Shaping a minibinder for a Ruminococcus metallo-endopeptidase

How can a small helical protein hold on to a surface where oily side chains lie among charges and exposed backbone? It has to cover the nonpolar patches without stranding polar groups away from water. That is the problem posed by this site on an ImmA/IrrE family metallo-endopeptidase from Ruminococcus. All structures and binding effects described here are computed, and none is measured.

The target's sequence is MTIFEVVEELKEKYGTTDPFVLCEYLGVKVSVSPLGSLKGLYTYIDNEPVIIISSTIKRIPQLLVCGHELGHHVLHSNIAMQGALREFTFFNMRDKTEAEANRFLANLNIDDDELDALFREGRSVTEAAQILCFPEELLNIKIADMVRRGYEYENYSGNIRLF

The 81-residue starting binder is NELLKRAFKYFKKQIKELKKEAKELGLEDEYEDAINDAEDVLEEFEKNEDFLDNPSDEDQEKVWTAFADVMRGKQELNEKQ

Modelled complex:
């Protein structure tokens, strides 16, 4: 299954995109705590999956961290059973494991059809990000995932060309 | 804060395992700083049981950071086996 298909299955099964609610359904314990320079932490404690989210970041970043760590739970739980997954920066795409969690997050928050409609209206990535209320970096990840799945876009510094 | 108490108990076990595994592989020096920092955190909070009932933000940060470092060390050693 692609990451997109995994996310769509979760959305259909549980009827929500709220990562805190999804964690509750999936039996993942979530806590908001001081973490210094870490944004998030995903690990197992006594064989129970746990996500810790930084208490020192604002609510929208906390939602993004929660969804990212949930992506690790769904995709990379074996790594967390042997250690911990730590998040120091948003939208790290250099590591395959981190890139996969960010693709999970993008698909959880942004619908194909809604984003496609914005681009067919002539909206830039920046405008679409403002309308959808997400960071532009998350839209860039979503667009790359949509292109991988067969959407015919070209991105010229945030100006989307349909072909 | 029941999650922090459970984490602290589990953390003590993980420190012991990291020490044992690093010693068995001859890698004690590589993990010395993480182990020593974690043992210092463990000693600090074992002396004050009331800490876990009402921890400061700074103290919570110390515990989670040390725990994350220990768990990263365990993952790295597991990958070398």
């Amino acid at each position: 299954m692609t990451i997109f298909e995994v996310v769509e299955e979760l959305k259909e099964k549980y009827g929500t995109t709220d990562p805190f609610v999804l964690c509750e359904y999936l039996g993942v314990k979530v806590s908001v705590s001081p973490l210094g320079s870490l944004k998030g932490l995903y690990t197992y404690i006594d064989n129970e999956p746990v996500i810790i989210i930084s208490s020192t970041i604002k609510r929208i970043p906390q939602l993004l961290v929660c969804g990212h760590e949930l992506g690790h739970h769904v995709l990379h739980s074996n790594i967390a059973m042997q250690g911990a997954l730590r998040e120091f920066t948003f939208f790290n795409m250099r590591d395959k494991t981190e890139a996969e969690a960010n693709r999970f997050l993008a698909n959880l928050n942004i619908d194909d059809d809604e984003l496609d409609a914005l681009f067919r209206e002539g909206r830039s990535v920046t405008e679409a990000a403002q309308i959808l209320c997400f960071p532009e970096e998350l839209l860039n990840i979503k667009i790359a995932d949509m292109v991988r799945r067969g959407y015919e876009y070209e991105n010229y510094s945030g100006n989307i060309r349909l072909f | 804060n029941e999650l922090l108490k459970r984490a602290f108990k589990y953390f003590k076990k993980q420190i012991k395992e990291l020490k044992k595994e690093a010693k068995e592989l001859g890698l004690e020096d590589e993990y010395e700083d993480a182990i020593n920092d974690a043992e210092d955190v463990l000693e600090e909070f074992e002396k004050n049981e009331d800490f876990l009932d009402n921890p400061s933000d700074e103290d919570q940060e110390k515990v989670w950071t040390a725990f994350a470092d220990v768990m990263r060390g365990k993952q790295e050693l597991n990958e070398k086996q």

The binder meets the target with its first and fourth helices. From the first, Leu3 rests on the target's Lys29 and Val50. From the fourth, Trp64 lies against the target's Leu35, Ile45 and Ile52, while Asp69 forms a salt bridge with its Arg86. Each step mutates the best design so far, called the reference, and is compared with it.

Would valine in place of the binder's Tyr10 be considered an affinity-maturing change? Yes, it is predicted to mature affinity. Tyrosine, on the first helix, leans on the target's Ile45 and Asp46, whereas valine only grazes them. Less contact does not readily explain a gain, though the large ring may be an awkward fit. Val10 is kept.

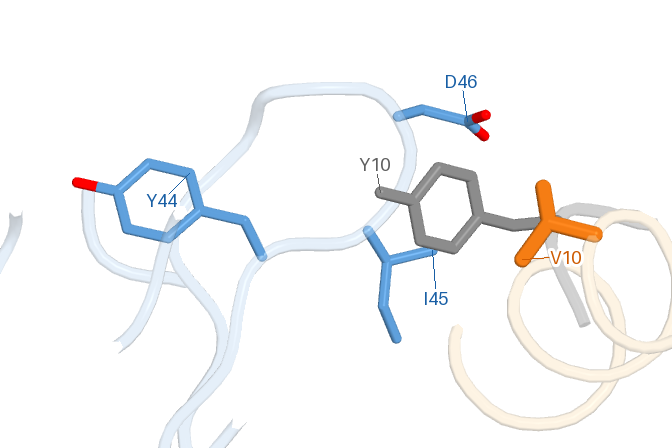
Valine in place of Tyr10 beside the target's Ile45 and Asp46, with the old side chain gray, the new one orange and target residues blue. Throughout, dashed lines are the polar contacts of just the one model drawn; some don't hold up in repeat predictions, and the text doesn't count them.

What's the binding verdict on glycine in place of the binder's Gln75? Unfavorable: the prediction is weaker binding. Glutamine reaches from the fourth helix to the target's Ile79 and Gly83. Glycine has no side chain to do so, and the binder's Phe67 also loses the target's Ile45. Glycine's flexibility may loosen the helix as well. Gln75 stays.

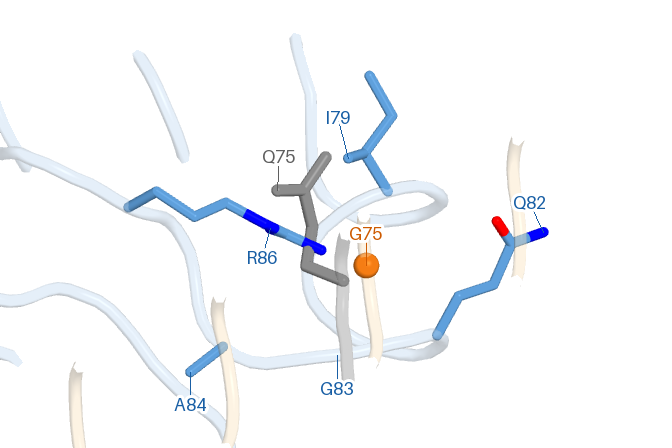
Glycine in place of Gln75, near the target's Ile79 and Gly83.

With alanine in place of its Glu61, how does the binder compare with the reference? It is predicted to bind better. Glutamate, on the fourth helix, lies against Pro34 and Gly36 in a target loop. Alanine keeps the proline contact, and the binder's Asn78 gains a hydrogen bond to the backbone of the target's Gln82. A methyl group probably suits this loop better than a charge with no partner. Ala61 is carried forward.

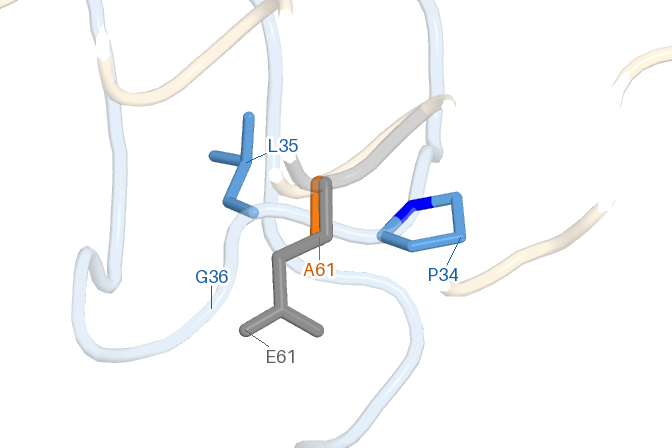
Alanine in place of Glu61, beside the target's Pro34, Leu35 and Gly36.

Does tyrosine in place of the binder's Arg72 mature affinity? No, it sharply erodes predicted affinity. Arginine, on the fourth helix, sits against the target's like-charged Arg86. Tyrosine instead meets the target's Leu85 and hydrogen-bonds to the backbone of its Tyr42. The binder shifts, and its Leu3 loses the target's Lys29 and Ile52, which may cost more than removing the repulsion gains. The reference is unchanged.

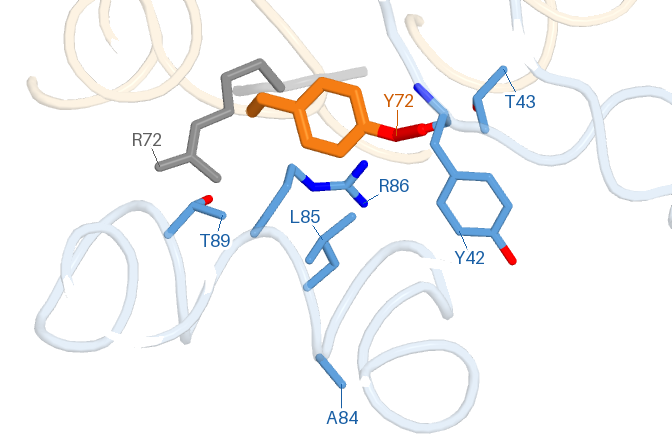
Tyrosine in place of Arg72, with the target's Tyr42, Leu85 and Arg86.

What's the verdict on asparagine in place of the binder's Ala61? Unfavorable: modelled binding is much weaker. Asparagine trades the contact with the target's Pro34 for a hydrogen bond to the backbone of its Gly36. Elsewhere, like charges approach each other, including the binder's Arg6 and the target's Lys29. The new bond apparently repays neither that nor the lost nonpolar contact, and Ala61 remains.

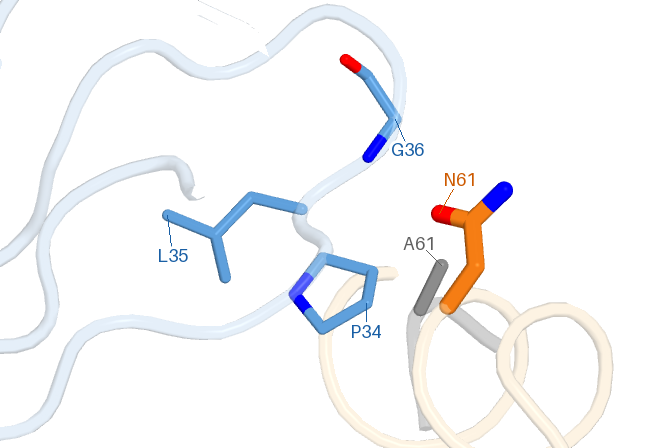
Asparagine in place of Ala61, beside the target's Pro34 and Gly36.

How does the binder compare with proline in place of its Glu49 and tyrosine in place of its Arg72? It is expected to bind better than the reference. Position 49, in the third helix, has no lasting target contact before or after. This time Tyr72 lies against the target's Arg86, replacing a repulsion with a ring that can suit a positive charge. Since tyrosine alone fares badly, proline may help indirectly, but the contacts do not show how, and it is not tested alone. Both mutations are kept.

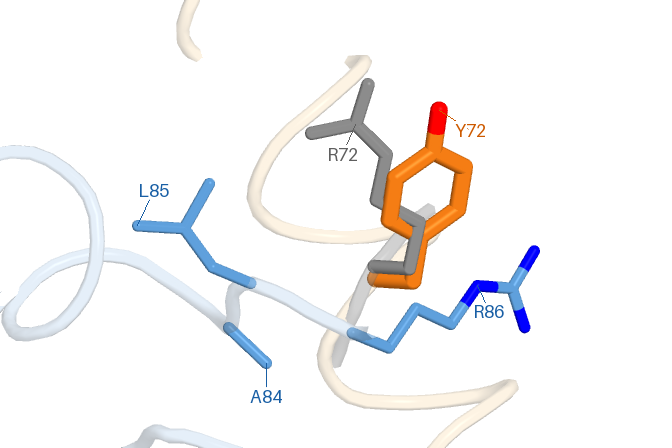
Tyrosine in place of Arg72, near the target's Ala84, Leu85 and Arg86.

Would isoleucine in place of the binder's Leu3, with lysine in place of its Ala61, mature affinity? No, computed affinity falls steeply. Leucine touches the target's Lys29, Ser31, Val50 and Ile52, while isoleucine, which branches nearer the backbone, retains only Val50. Lysine keeps the target's Pro34 but swaps Leu35 for Gly36. The binder moves, and its Trp64 loses the target's Leu41 and Ile45. Either mutation could be responsible, and neither is kept.

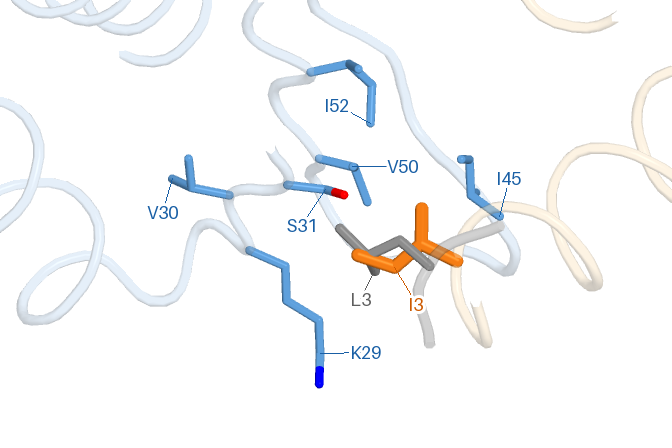
Isoleucine in place of Leu3, with the target's Lys29, Ser31, Val50 and Ile52.

What's the binding verdict on leucine in place of the binder's Met71? Unfavorable: far weaker binding is predicted. Methionine, on the fourth helix, rests on the target's Gly83 and shares a backbone-to-backbone hydrogen bond with its Ala84. Leucine touches the target's Thr43 and Ala84, but the bond is gone and the binder sits differently. A slender, unbranched chain may be what lets the backbones meet. Met71 stays.

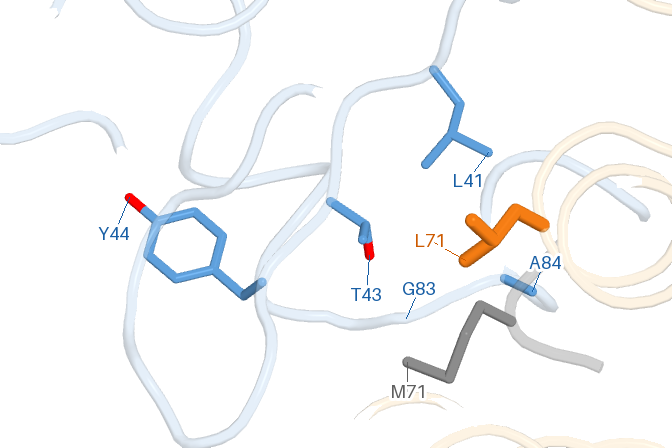
Leucine in place of Met71, near the target's Thr43, Gly83 and Ala84.

With serine in place of its Val10, how does the binder measure up? It binds comparably to the reference in the model. Valine only brushes the target's Ile45 and Asp46, and serine makes no consistent contact, so there seems to be little to lose here. Val10 is retained.

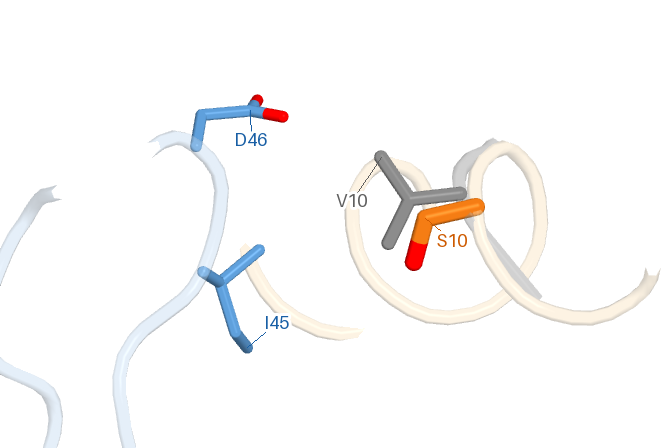
Serine in place of Val10, near the target's Ile45 and Asp46.

Is tryptophan in place of the binder's Asp57 an affinity-maturing mutation? No, it is expected to erode affinity. Both side chains touch the target's Pro34, and tryptophan also reaches its Thr56. However, the binder's Ala61, a turn further along the fourth helix, loses the target's Leu35, so the bulky ring may hold the helix off this loop. Asp57 stays.

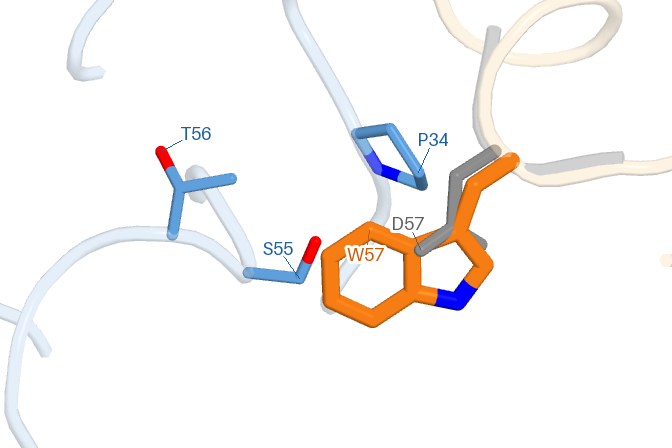
Tryptophan in place of Asp57, with the target's Pro34 and Thr56.

What's the verdict on phenylalanine in place of the binder's Tyr72? Unfavorable: computed binding is much weaker. Without its hydroxyl, the ring leaves the target's Arg86 for Glu87. The binder shifts, its Asp69 loses the salt bridge to that arginine, and its Trp64 and Ala68 leave the target's Leu41. The hydroxyl may help seat the ring, although no hydrogen bond from it appears in the reference. Tyr72 remains.

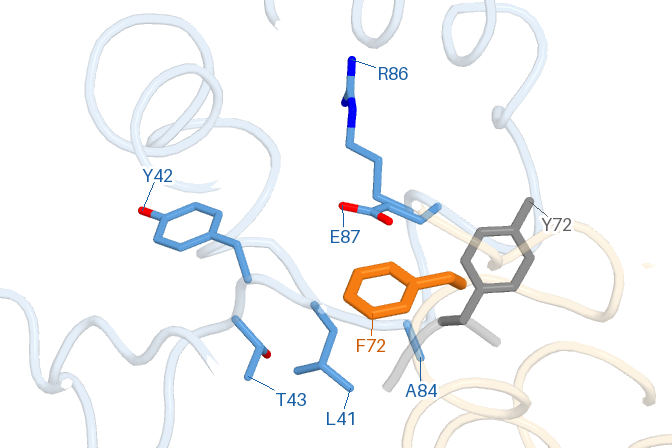
Phenylalanine in place of Tyr72, with the target's Arg86 and Glu87.

How does the binder compare with asparagine in place of its Gln75? It is predicted to bind far worse than the reference. One methylene shorter, the side chain loses the target's Ile79 and Gly83. The binder repositions, breaking the salt bridge between its Arg6 and the target's Glu48. A short, polar group seems a poor match for the isoleucine, and the mutation is dropped.

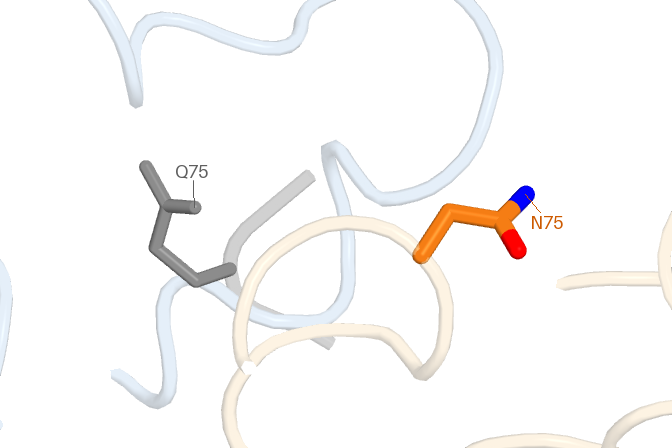
Asparagine in place of Gln75, with the old binder laid onto the new pose and no target residue near enough to draw.

Would glutamate in place of the binder's Lys74 mature affinity? No, modelled affinity drops greatly. Lysine, on the fourth helix, just skims the target's Gln82, and glutamate has no regular contact. Yet the binder moves, losing both its Asp69 salt bridge and its Gln75 contact with the target's Ile79. The local contacts do not explain so large an effect, though charge reversal can act at a distance. Lys74 stays.

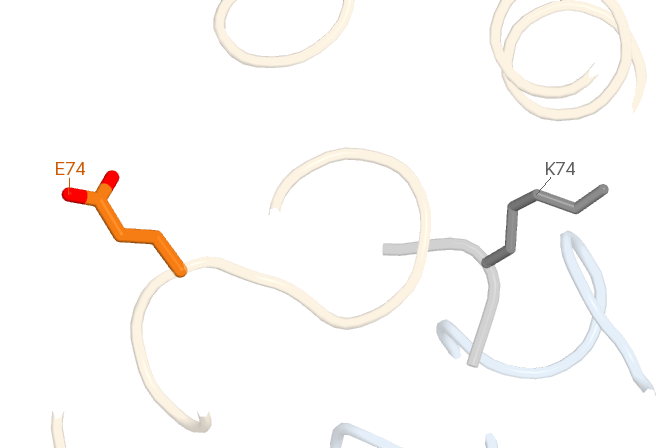
Glutamate in place of Lys74, with the old binder overlaid on the new pose and no target residue close enough to show.

What's the verdict on glycine in place of the binder's Gln75, now that the reference has changed? Unfavorable: predicted binding is again weaker. The contacts with the target's Ile79 and Gly83 vanish, and this time the binder shifts, pulling its Leu3 off the target's Lys29 and Ile52. A side chain here appears to help hold the whole interface in position. Glycine is not kept.

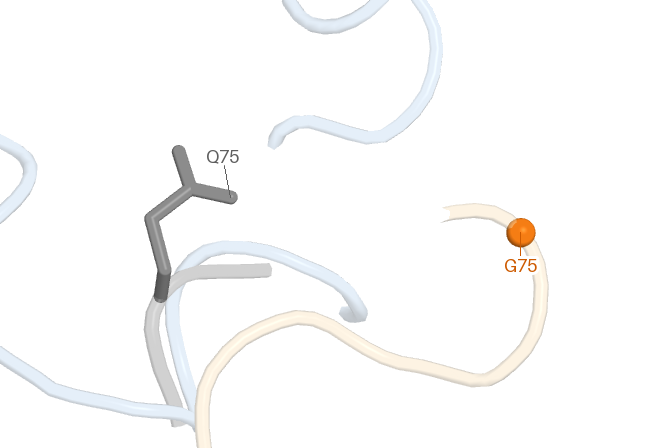
Glycine in place of Gln75, with the old binder superposed on the new pose and no target residue within drawing range.

And how does the binder compare with leucine in place of its Gln75? It is expected to bind better than the reference. Leucine gives up the target's Gly83 but keeps Ile79, offering hydrocarbon where glutamine offers an amide. Together with the glycine and asparagine results, this suggests that nonpolar contact with that isoleucine is what counts. Leu75 is carried forward.

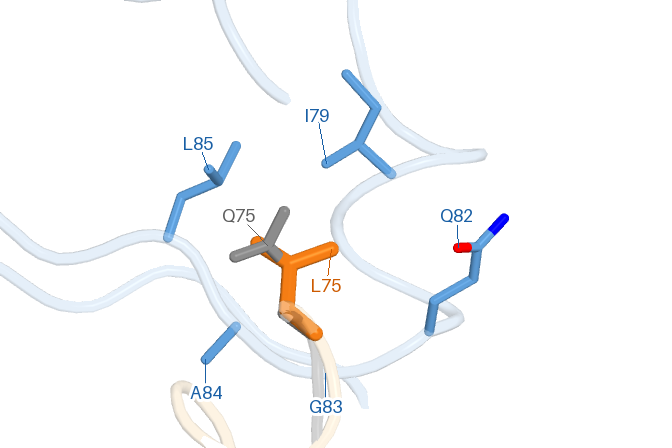
Leucine in place of Gln75, beside the target's Ile79 and Gly83.

Would glutamate in place of the binder's Asp57, with leucine in place of its Asn78, mature affinity? No, the pair erodes predicted affinity. Glutamate touches the target's Pro34 as aspartate does. Leucine, on the fourth helix, still meets the target's Gln82, but its side chain cannot supply asparagine's hydrogen bond to the backbone there. That loss is a plausible cause, although the two mutations are not separated. Neither is kept.

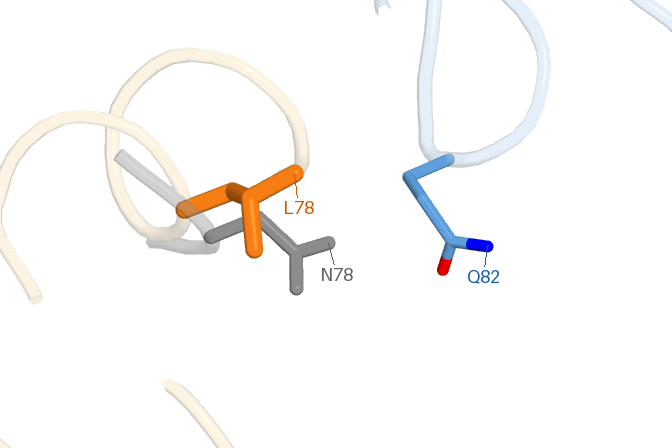
Leucine in place of Asn78, beside the target's Gln82.

Which design comes out best? It is the one carrying Val10, Pro49, Ala61, Tyr72 and Leu75, which has a confidently modelled interface and is predicted to bind far better than the starting binder.

Its sequence is NELLKRAFKVFKKQIKELKKEAKELGLEDEYEDAINDAEDVLEEFEKNPDFLDNPSDEDQAKVWTAFADVMYGKLELNEKQ

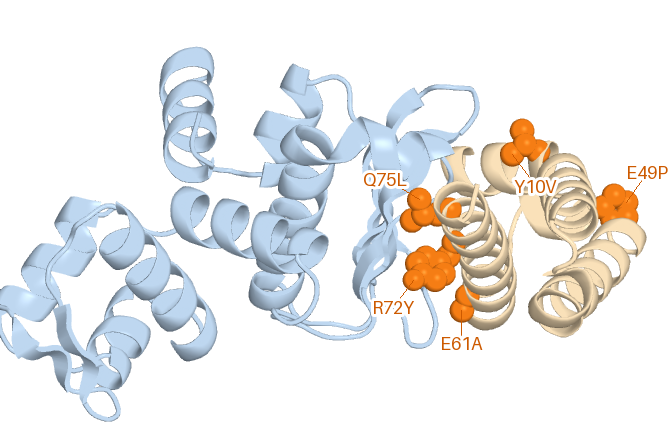
The final complex, with the target pale blue, the binder pale orange and the side chains that differ from the start as orange spheres.

So what does this target want from a binder? The predictions favor a nonpolar core, with the binder's Leu3 against the target's Val50 and Ile52, and its Trp64, Phe67 and Ala68 covering the patch formed by the target's Leu35, Leu41, Ile45 and Ile52. They favor small alanine at binder position 61 by the target's Pro34, unbranched methionine at 71 by its Gly83 and Ala84, and leucine at 75 on its Ile79. Tyrosine at 72 suits the target's Arg86, but is favored only in the company of the binder's Pro49.

Around that core, the preferred design keeps salt bridges from its Arg6 to the target's Asp46 and Glu48 and from its Asp69 to the target's Arg86, plus the hydrogen bond from its Asn78 to the backbone of the target's Gln82. The predictions argue against large rings at binder positions 10 and 57, longer polar side chains at 61, phenylalanine at 72, a negative charge at 74, and glycine or asparagine at 75. New contacts offer little when they come with a shift that breaks the existing ones.